The target was an MpsC domain-containing protein of the Na+-translocating membrane potential-generating system, from the Terrabacteria group. Its binding site was a mostly helical surface of hydrophobic side chains bordered by polar residues.

Target sequence, possibly a single domain of the protein: MKISIPTRGQRERELSQRIQGLYSNQLGHRPAKVICQLFDDSLAIVMEDSITPAEQLLVEQGQEDLAEQVRSGLDDAIEPNLKKLIEEVLEVKVLDLMGDATLKTGRSGIVVVLSQTPEVRNPDAIPKAKPKPSNGKNGNHSSSD

Starting minibinder, 63 residues: MSPRVRRELAEMLVRYHLLEGAKKSGAPEPEYLRAKNNLRDAYNAATPEAQRLFRETAAELQQ

Folding the sequences together gives this model.
């Protein structure tokens, strides 16, 4: 499919959706929420409820060291596909992935260093036609994307 | 638990979840078989103590 250059928000939403699917498909556990934010040459990823059933069980049993080792192994296993996904969506290379998790709250976070700032559409690049006056009919979404 | 047993158990539990992912996502047969074989190989390479702990933990996860 031929598409125009996405906005920053569109790239962030696509990343969030595809990362959520990646974790569900690879680990059998879907994070409840994935938030992605691009800034400069970086990407921040925050995930809620991202801890697998094995990790949760081990924490409940007081085996926190083992739970951390499982988390580390899961991160290592998913990293190549996460890197490829980010590179595919953003069309830049990933230089580094730095992540950690808080097992007690079920959150994880990743900071990604990119080779360059991803290309995004300037939302003000399209000239806007002067709207005709009308009463009681405007319920449009913003078209600033 | 010794550091070795902990490492072996963690490796099996990682592969357990990778296999669960392949099953739930309906992965193509070659991908599913690779995940299954990866878990089997980790299990067969593990010490008997790690194997036993894995079986106990996996049984609880399936409840």
């Amino acid at each position: 499919m031929k598409i125009s250059i996405p906005t920053r928000g569109q790239r962030e939403r696509e990343l969030s959706q595809r990362i959520q699917g990646l974790y569900s498909n690879q680990l059998g556990h879907r994070p409840a929420k994935v938030i992605c934010q691009l800034f400069d040459d970086s990407l921040a990823i925050v995930m809620e409820d991202s801890i697998t059933p094995a990790e949760q069980l081990l924490v409940e049993q007081g085996q926190e060291d083992l739970a951390e080792q499982v988390r580390s192994g899961l991160d290592d296993a998913i990293e190549p596909n996460l890197k490829k996904l980010i590179e595919e969506v953003l069309e830049v290379k990933v230089l580094d992935l730095m992540g950690d998790a808080t097992l007690k709250t079920g959150r994880s976070g990743i900071v990604v260093v990119l080779s360059q700032t991803p290309e995004v559409r300037n939302p003000d690049a399209i000239p806007k036609a002067k709207p005709k006056p009308s009463n009681g009919k405007n319920g449009n979404h913003s078209s600033s994307d | 638990m010794s550091p070795r047993v902990r490492r072996e158990l963690a490796e099996m539990l990682v592969r357990y979840h990778l296999l669960e992912g392949a099953k739930k996502s309906g992965a193509p047969e070659p991908e599913y078989l690779r995940a299954k074989n990866n878990l089997r190989d980790a299990y067969n390479a593990a010490t008997p103590e790690a194997q036993r702990l894995f079986r106990e933990t996996a049984a609880e996860l399936q409840q």

All structures and effects on binding described here were computational predictions, not measurements.

At the start, binder helix 1 supplied most of the interface. Its Arg6, Leu9, Ala10, Leu13, Val14 and Leu18 lay along the target helix from Asp65 to Ala77, while binder His17, Lys24 and Ser25 reached the target segment from Asn25 to Gly28. On binder helix 3, Glu60 hydrogen-bonded to target Gln61, and Leu61 rested on target Pro53, Ala54 and Leu57. Each round mutated the best design so far, termed the baseline.

Round 1 introduced Leu18→Val + Glu20→Asp + Ser25→Glu, after which the interface was predicted to be far less stable. Binder Leu18 had packed against target Ala77, whereas the shorter valine only grazed target Gln26, Leu27 and Ala77. Binder Asp20 scarcely reached target Gly28, and position 25 stayed against target Asn25. Lost hydrophobic packing was a plausible cause, though no mutation was isolated. The baseline was retained.

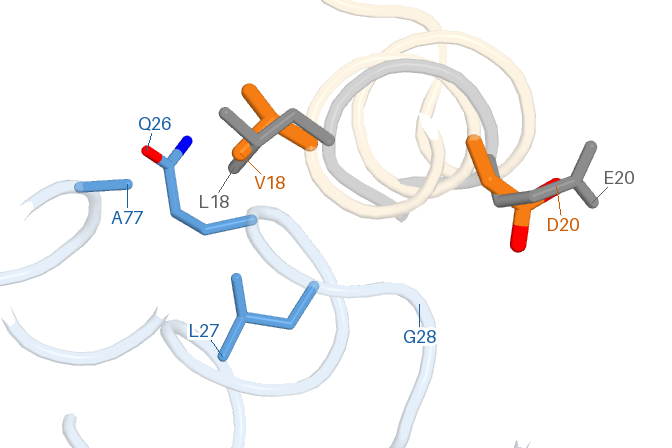
Leu18→Val + Glu20→Asp, with old side chains in gray, new ones in orange, and target Gln26, Leu27, Gly28 and Ala77 in blue. These views use one predicted model apiece and draw its polar contacts as dashes; the discussion ignores those that don't recur across predictions.

In round 2, His17→Thr + Ser25→Arg + Arg40→Met improved predicted affinity. Binder His17 had hydrogen-bonded to the backbone of target Leu27 and Ala54; threonine instead packed against target Leu27, Thr52 and Leu74. Binder Arg25 added a hydrogen bond to the backbone of target Asn25, while position 40, on helix 2, made no lasting contact before or after. Binder Leu13 also gained target Leu58, and binder Ala10 lost target Val70. A compact residue at 17 may have suited its largely hydrophobic surroundings, but credit could not be assigned. All three mutations entered the baseline.

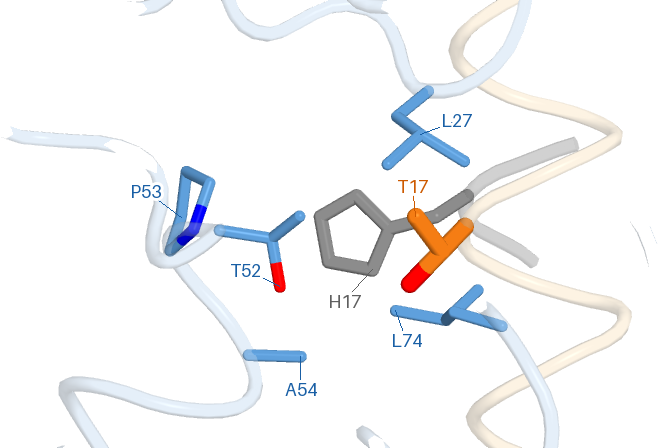
His17→Thr beside target Leu27, Thr52, Pro53, Ala54 and Leu74.

Round 3 tested Leu61→Phe, for which computed binding strength was far below the baseline's. The ring kept contact with target Ala54 and Leu57 but lost Pro53. Binder Thr17 also left target Thr52, while binder Leu13 gained target Leu66. Hydrophobicity alone seemed insufficient, with branched leucine probably fitting this patch better than a flat ring. The mutation was discarded.

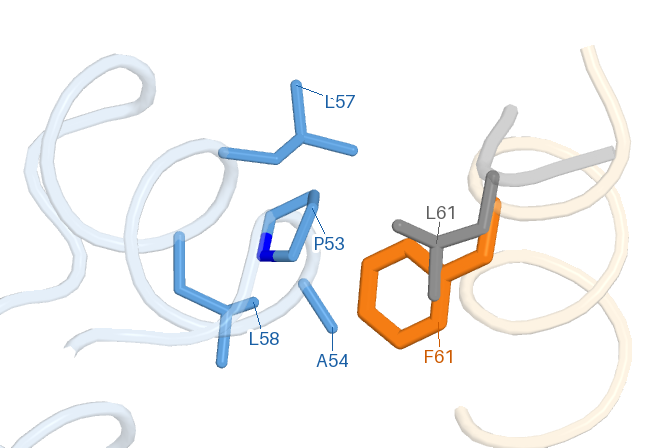
Leu61→Phe with target Pro53, Ala54, Leu57 and Leu58.

Giving the binder Met1→Leu + Gly21→Glu + Lys24→Thr in round 4 resulted in a large predicted loss of binding. The pose changed, with binder Leu1 against target Gln69 and binder position 21 displaced from the target's Asn25–Gly28 segment to the edge of its Pro53. Binder Thr24 lost the lysine's packing and backbone hydrogen bond with target Gly28. A charged side chain may have been hard to accommodate where glycine had been, although the shift obscured individual effects. None was kept.

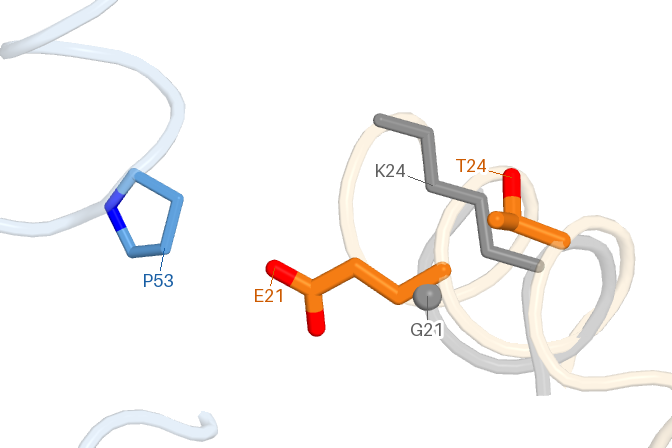
Gly21→Glu + Lys24→Thr with target Pro53, the old binder laid onto the new pose.

Round 5, Ala10→Ser + Val14→Lys + Leu18→Trp, was a major setback for modelled binding. Binder Trp18 spread over target Gln26, Leu27, Ala77 and Ile78, and binder Ser10 added target Val70. However, binder position 14 lost its own contact with Val70, and binder Arg6 left target Asp65. Placing a charge beside target Leu74, or crowding the interface with tryptophan, may have outweighed the new packing. The baseline stood.

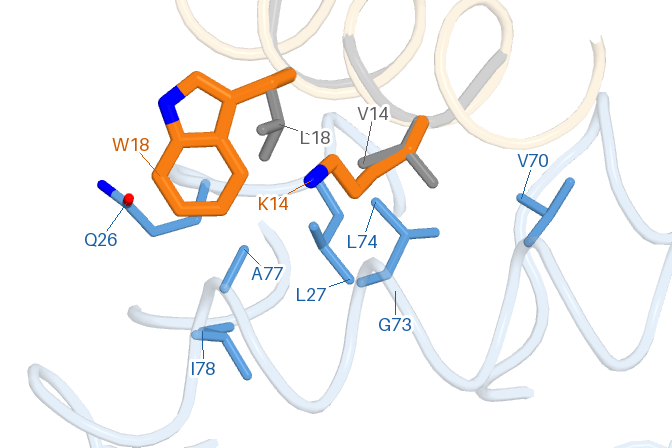
Leu18→Trp + Val14→Lys among target Gln26, Leu27, Val70, Gly73, Leu74, Ala77 and Ile78.

In the Leu9→Trp + Gly21→Asn + Leu61→Phe variant of round 6, association with the target was predicted to be far weaker than in the baseline. The binder could not be placed reliably, so no new contacts could be interpreted. All three mutations enlarged residues facing the target, and Leu61→Phe had already fared badly alone. The set was dropped.

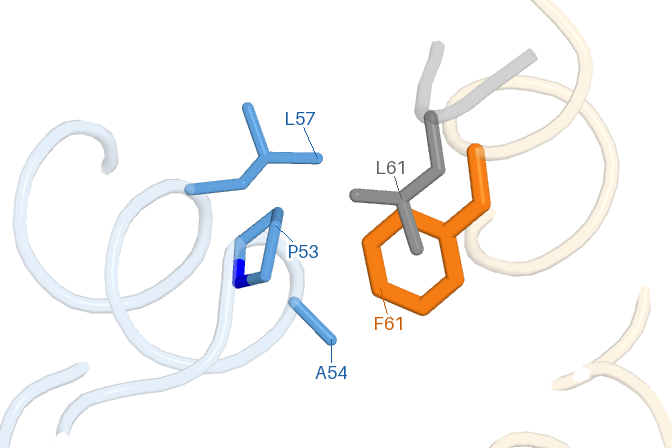
Leu61→Phe with target Pro53, Ala54 and Leu57.

After Arg6→Met + Gly21→Pro + Arg25→Glu in round 7, the modelled interface was less stable. Binder Met6 preserved arginine's packing against target Asp65, Leu66 and Gln69, and binder Pro21 pressed against the target from Asn25 to Gly28. However, binder residues 24 and 25 lost their contacts with target Gly28 and Asn25, including both hydrogen bonds. Proline lacks a backbone amide hydrogen and may have distorted this end of helix 1. The baseline was unchanged.

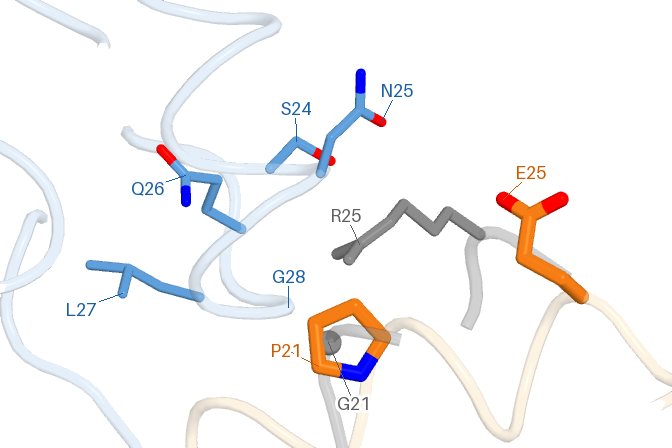
Gly21→Pro + Arg25→Glu along target Ser24 to Gly28.

In round 8, Leu18→Val + Thr57→Asn + Glu60→Tyr sharply weakened predicted affinity. Valine at binder position 18 again made only glancing contacts, giving up leucine's packing against target Leu74 and Ala77. Binder Asn57 and Tyr60 both lay against target Leu57, and the hydrogen bond to target Gln61 disappeared. Leu18→Val was shared with round 1, which cast suspicion on it without proving it responsible. These mutations were set aside.

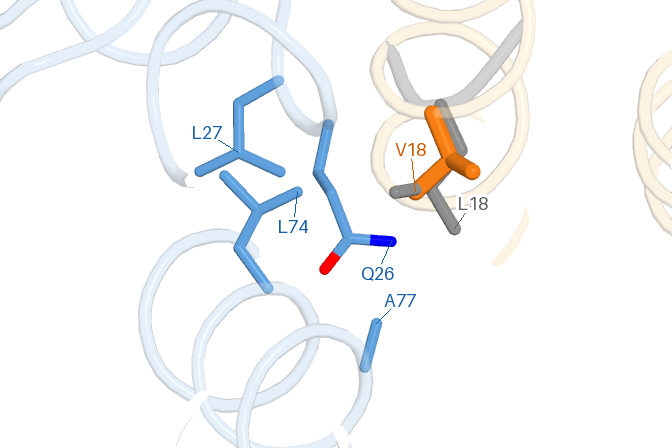
Leu18→Val near target Gln26, Leu27, Leu74 and Ala77.

Round 9 tested Gly21→Ala, for which computed binding strength was higher than the baseline's. Glycine had only brushed the target's Asn25–Gly28 segment, whereas the added methyl group packed against target Leu27. Binder Thr17 lost contact with that leucine, and binder Lys24 stopped packing against target Gly28 but kept its hydrogen bond. Alanine plausibly filled a small hydrophobic gap, and its greater helix propensity may have steadied helix 1. This variant became the baseline.

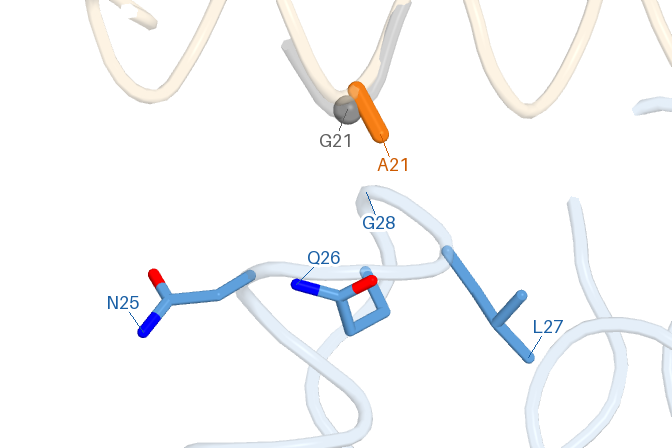
Gly21→Ala beside target Asn25, Gln26, Leu27 and Gly28.

Introducing Val14→Trp + Leu18→Ile + Ala21→Trp in round 10 led to a large loss of predicted binding. Binder Trp14 extended to target Ala77, binder position 18 switched from that alanine to target Leu74, and binder Trp21 covered target Leu27 and Gly28. The hydrogen bond from binder Lys24 to target Gly28 was lost. Two bulky rings may have kept the helix from seating closely, and the variant was rejected.

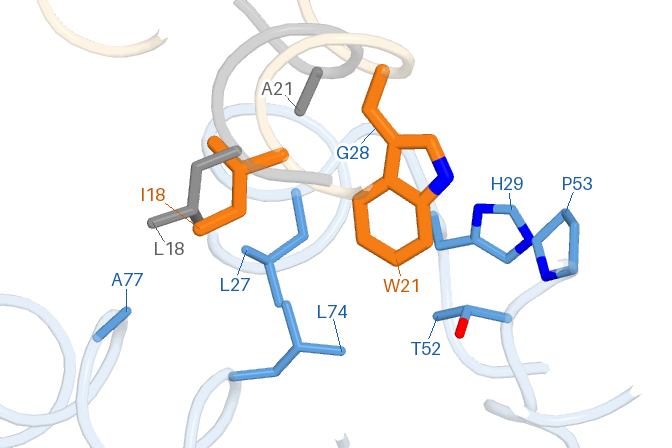
Ala21→Trp + Leu18→Ile among target Leu27, Gly28, Thr52, Pro53, Leu74 and Ala77.

Round 11, Glu60→Leu, was about neutral for modelled binding. The binder exchanged a hydrogen bond to target Gln61 for packing against target Leu57. The hydrophobic contact may have offset the polar one, or neither contributed much. Glu60 remained in the baseline.

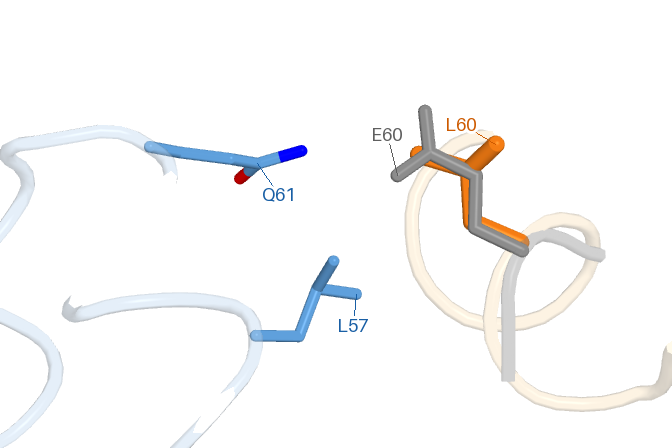
Glu60→Leu with target Leu57 and Gln61.

In round 12's Leu61→His variant, the predicted hold on the target was far weaker than the baseline's. Histidine touched only target Ala54, losing Pro53 and Leu57. New contacts from binder Leu13 and Leu18, to target Leu66 and Leu74 respectively, did not compensate. Together with the phenylalanine result, this suggested that the patch preferred an aliphatic side chain to a ring, whether polar or not. Leucine was kept.

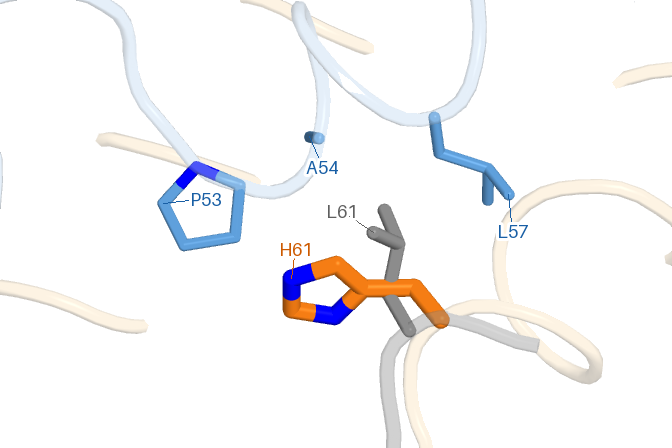
Leu61→His beside target Pro53, Ala54 and Leu57.

After Leu9→Met in round 13, the interface was predicted to be about as stable as before. Both side chains packed against target Leu66, apparently because flexible methionine offered a similar amount of hydrophobic surface. The mutation was not carried forward.

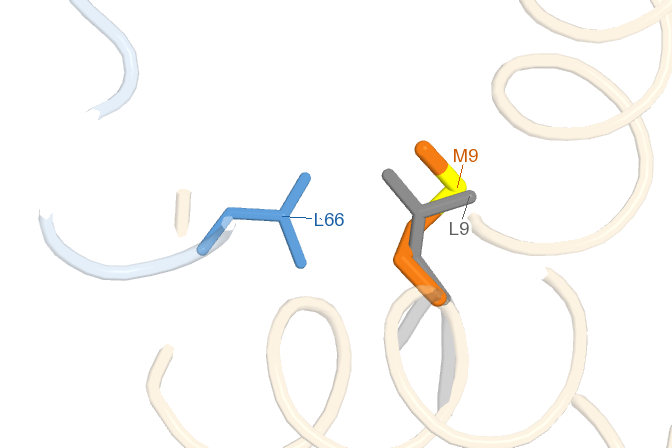
Leu9→Met next to target Leu66.

In round 14, Arg6→Glu left predicted affinity essentially unchanged. Glutamate still packed against target Leu66 and Gln69 and added a hydrogen bond to the latter, but it brought a negative charge close to target Asp65. Binder Leu18 also gained target Leu74. The gains may have balanced the repulsion, or charge mattered little at this end of the site. The baseline kept Arg6.

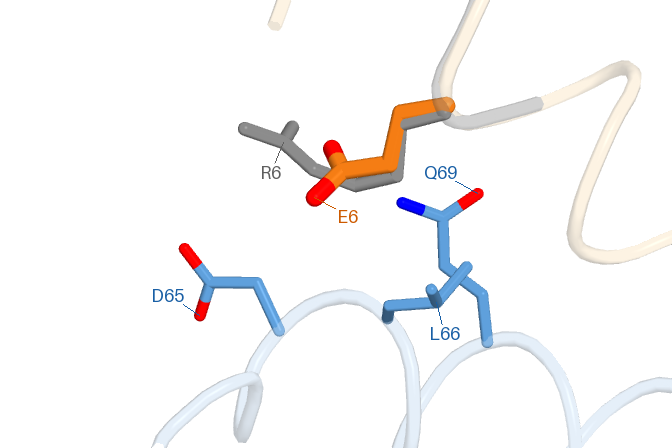
Arg6→Glu with target Asp65, Leu66 and Gln69.

Round 15 tested Thr57→Asp, for which computed binding strength was lower than the baseline's. Binder Thr57 had only skimmed target Leu57 and Leu58. Aspartate packed against target Leu57 and took over the hydrogen bond to target Gln61 from binder Glu60, which now also lay against that leucine. The hydrogen bond was thus merely transferred, possibly at the cost of holding carboxylates against a hydrophobic side chain. Threonine was retained.

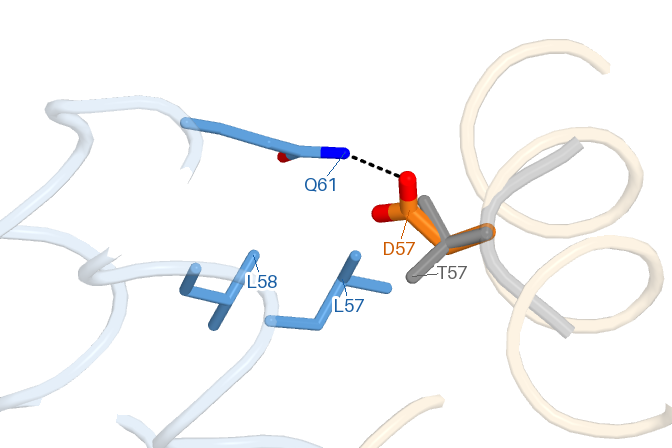
Thr57→Asp near target Leu57, Leu58 and Gln61.

Applying Arg6→Ser + Val14→Asp + Lys24→Thr in round 16 produced a severe loss of modelled binding. Binder position 14 left target Val70, Gly73 and Leu74 for target Pro53 and a hydrogen bond to the Ala54 backbone. Binder Ser6 moved to target Val70, Gly73 and the Gln69 backbone, while binder residues 18 and 24 lost target Ala77 and Gly28, respectively. The cost of burying aspartate in valine's hydrophobic seat could explain the rearrangement, but it was not tested alone. None was adopted.

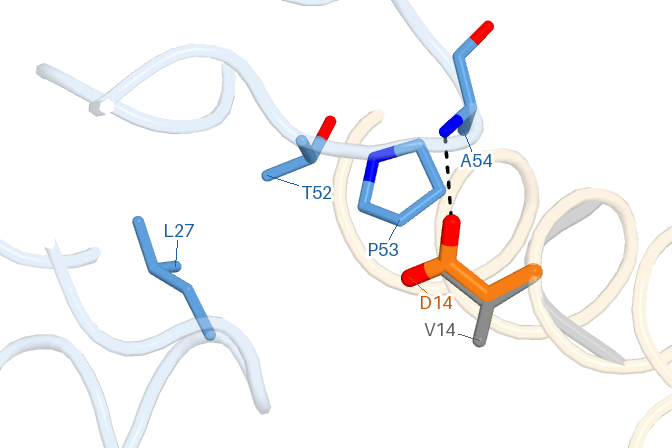
Val14→Asp with target Leu27, Thr52, Pro53 and Ala54, the old binder laid onto the new pose.

Round 17, Arg25→Trp, was a setback for predicted binding. Tryptophan still packed against target Asn25 but made no hydrogen bond to its backbone. The contacts alone could not show whether the penalty came from that loss or from placing a bulky hydrophobic ring at a polar edge. Arginine stayed.

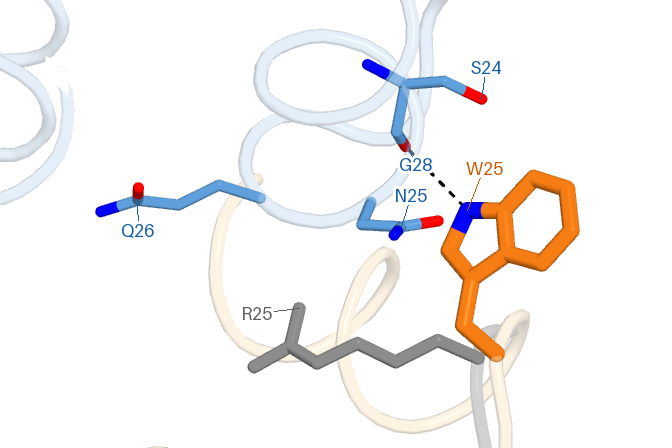
Arg25→Trp beside target Ser24, Asn25, Gln26 and Gly28.

In round 18's Arg25→Gln variant, binding was predicted to be about as strong as in the baseline. Glutamine likewise packed against target Asn25 without the backbone hydrogen bond, and binder Ala21 gained target Gln26. That hydrogen bond therefore seemed dispensable, making tryptophan's bulk or hydrophobicity the likelier problem in the previous round. The baseline was retained.

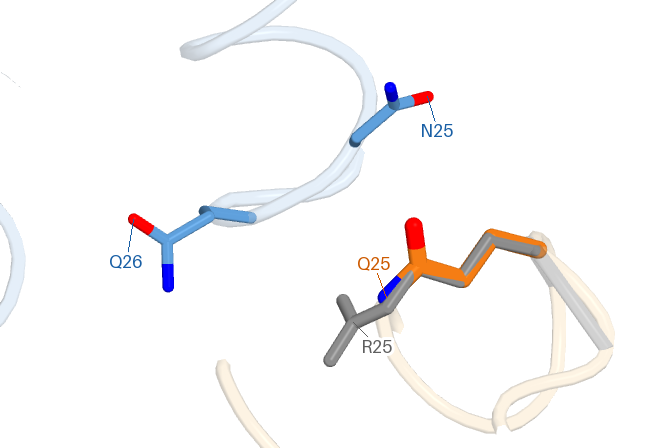
Arg25→Gln with target Asn25 and Gln26.

The best design was that of round 9, carrying His17→Thr + Gly21→Ala + Ser25→Arg + Arg40→Met. It was predicted to bind far better than the starting design, and its interface was modelled with confidence.

Final sequence: MSPRVRRELAEMLVRYTLLEAAKKRGAPEPEYLRAKNNLMDAYNAATPEAQRLFRETAAELQQ

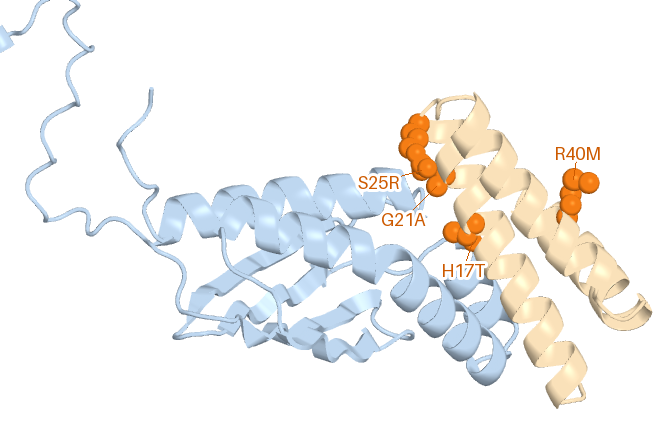
The whole final complex, with the target in pale blue, the binder in pale orange, and side chains differing from the start as orange spheres.

Overall, the predictions favored a helix 1 face of small and medium, mostly hydrophobic side chains. Binder Leu9, Leu13, Val14, Thr17 and Leu18 covered target Leu58, Leu66, Val70, Gly73, Leu74 and Ala77. Single mutations gave the clearest support to alanine over glycine at binder position 21, against target Leu27, and to leucine at binder position 61, against target Pro53, Ala54 and Leu57. Support for binder Val14, Thr17, Leu18 and Lys24, which hydrogen-bonded to the backbone of target Gly28, came only from combined mutations. Binder position 25 favored a long polar residue, arginine or glutamine, over tryptophan, and the binder tolerated glutamate at 6, methionine at 9 and leucine at 60.

The predictions disfavored phenylalanine or histidine at binder position 61 and aspartate at 57. With less certainty, they also argued against charge or bulk at 14, replacing leucine at 18, shortening lysine at 24, and residues larger than alanine at 21. Close fit appeared to matter more to predicted binding than larger side chains or any one hydrogen bond.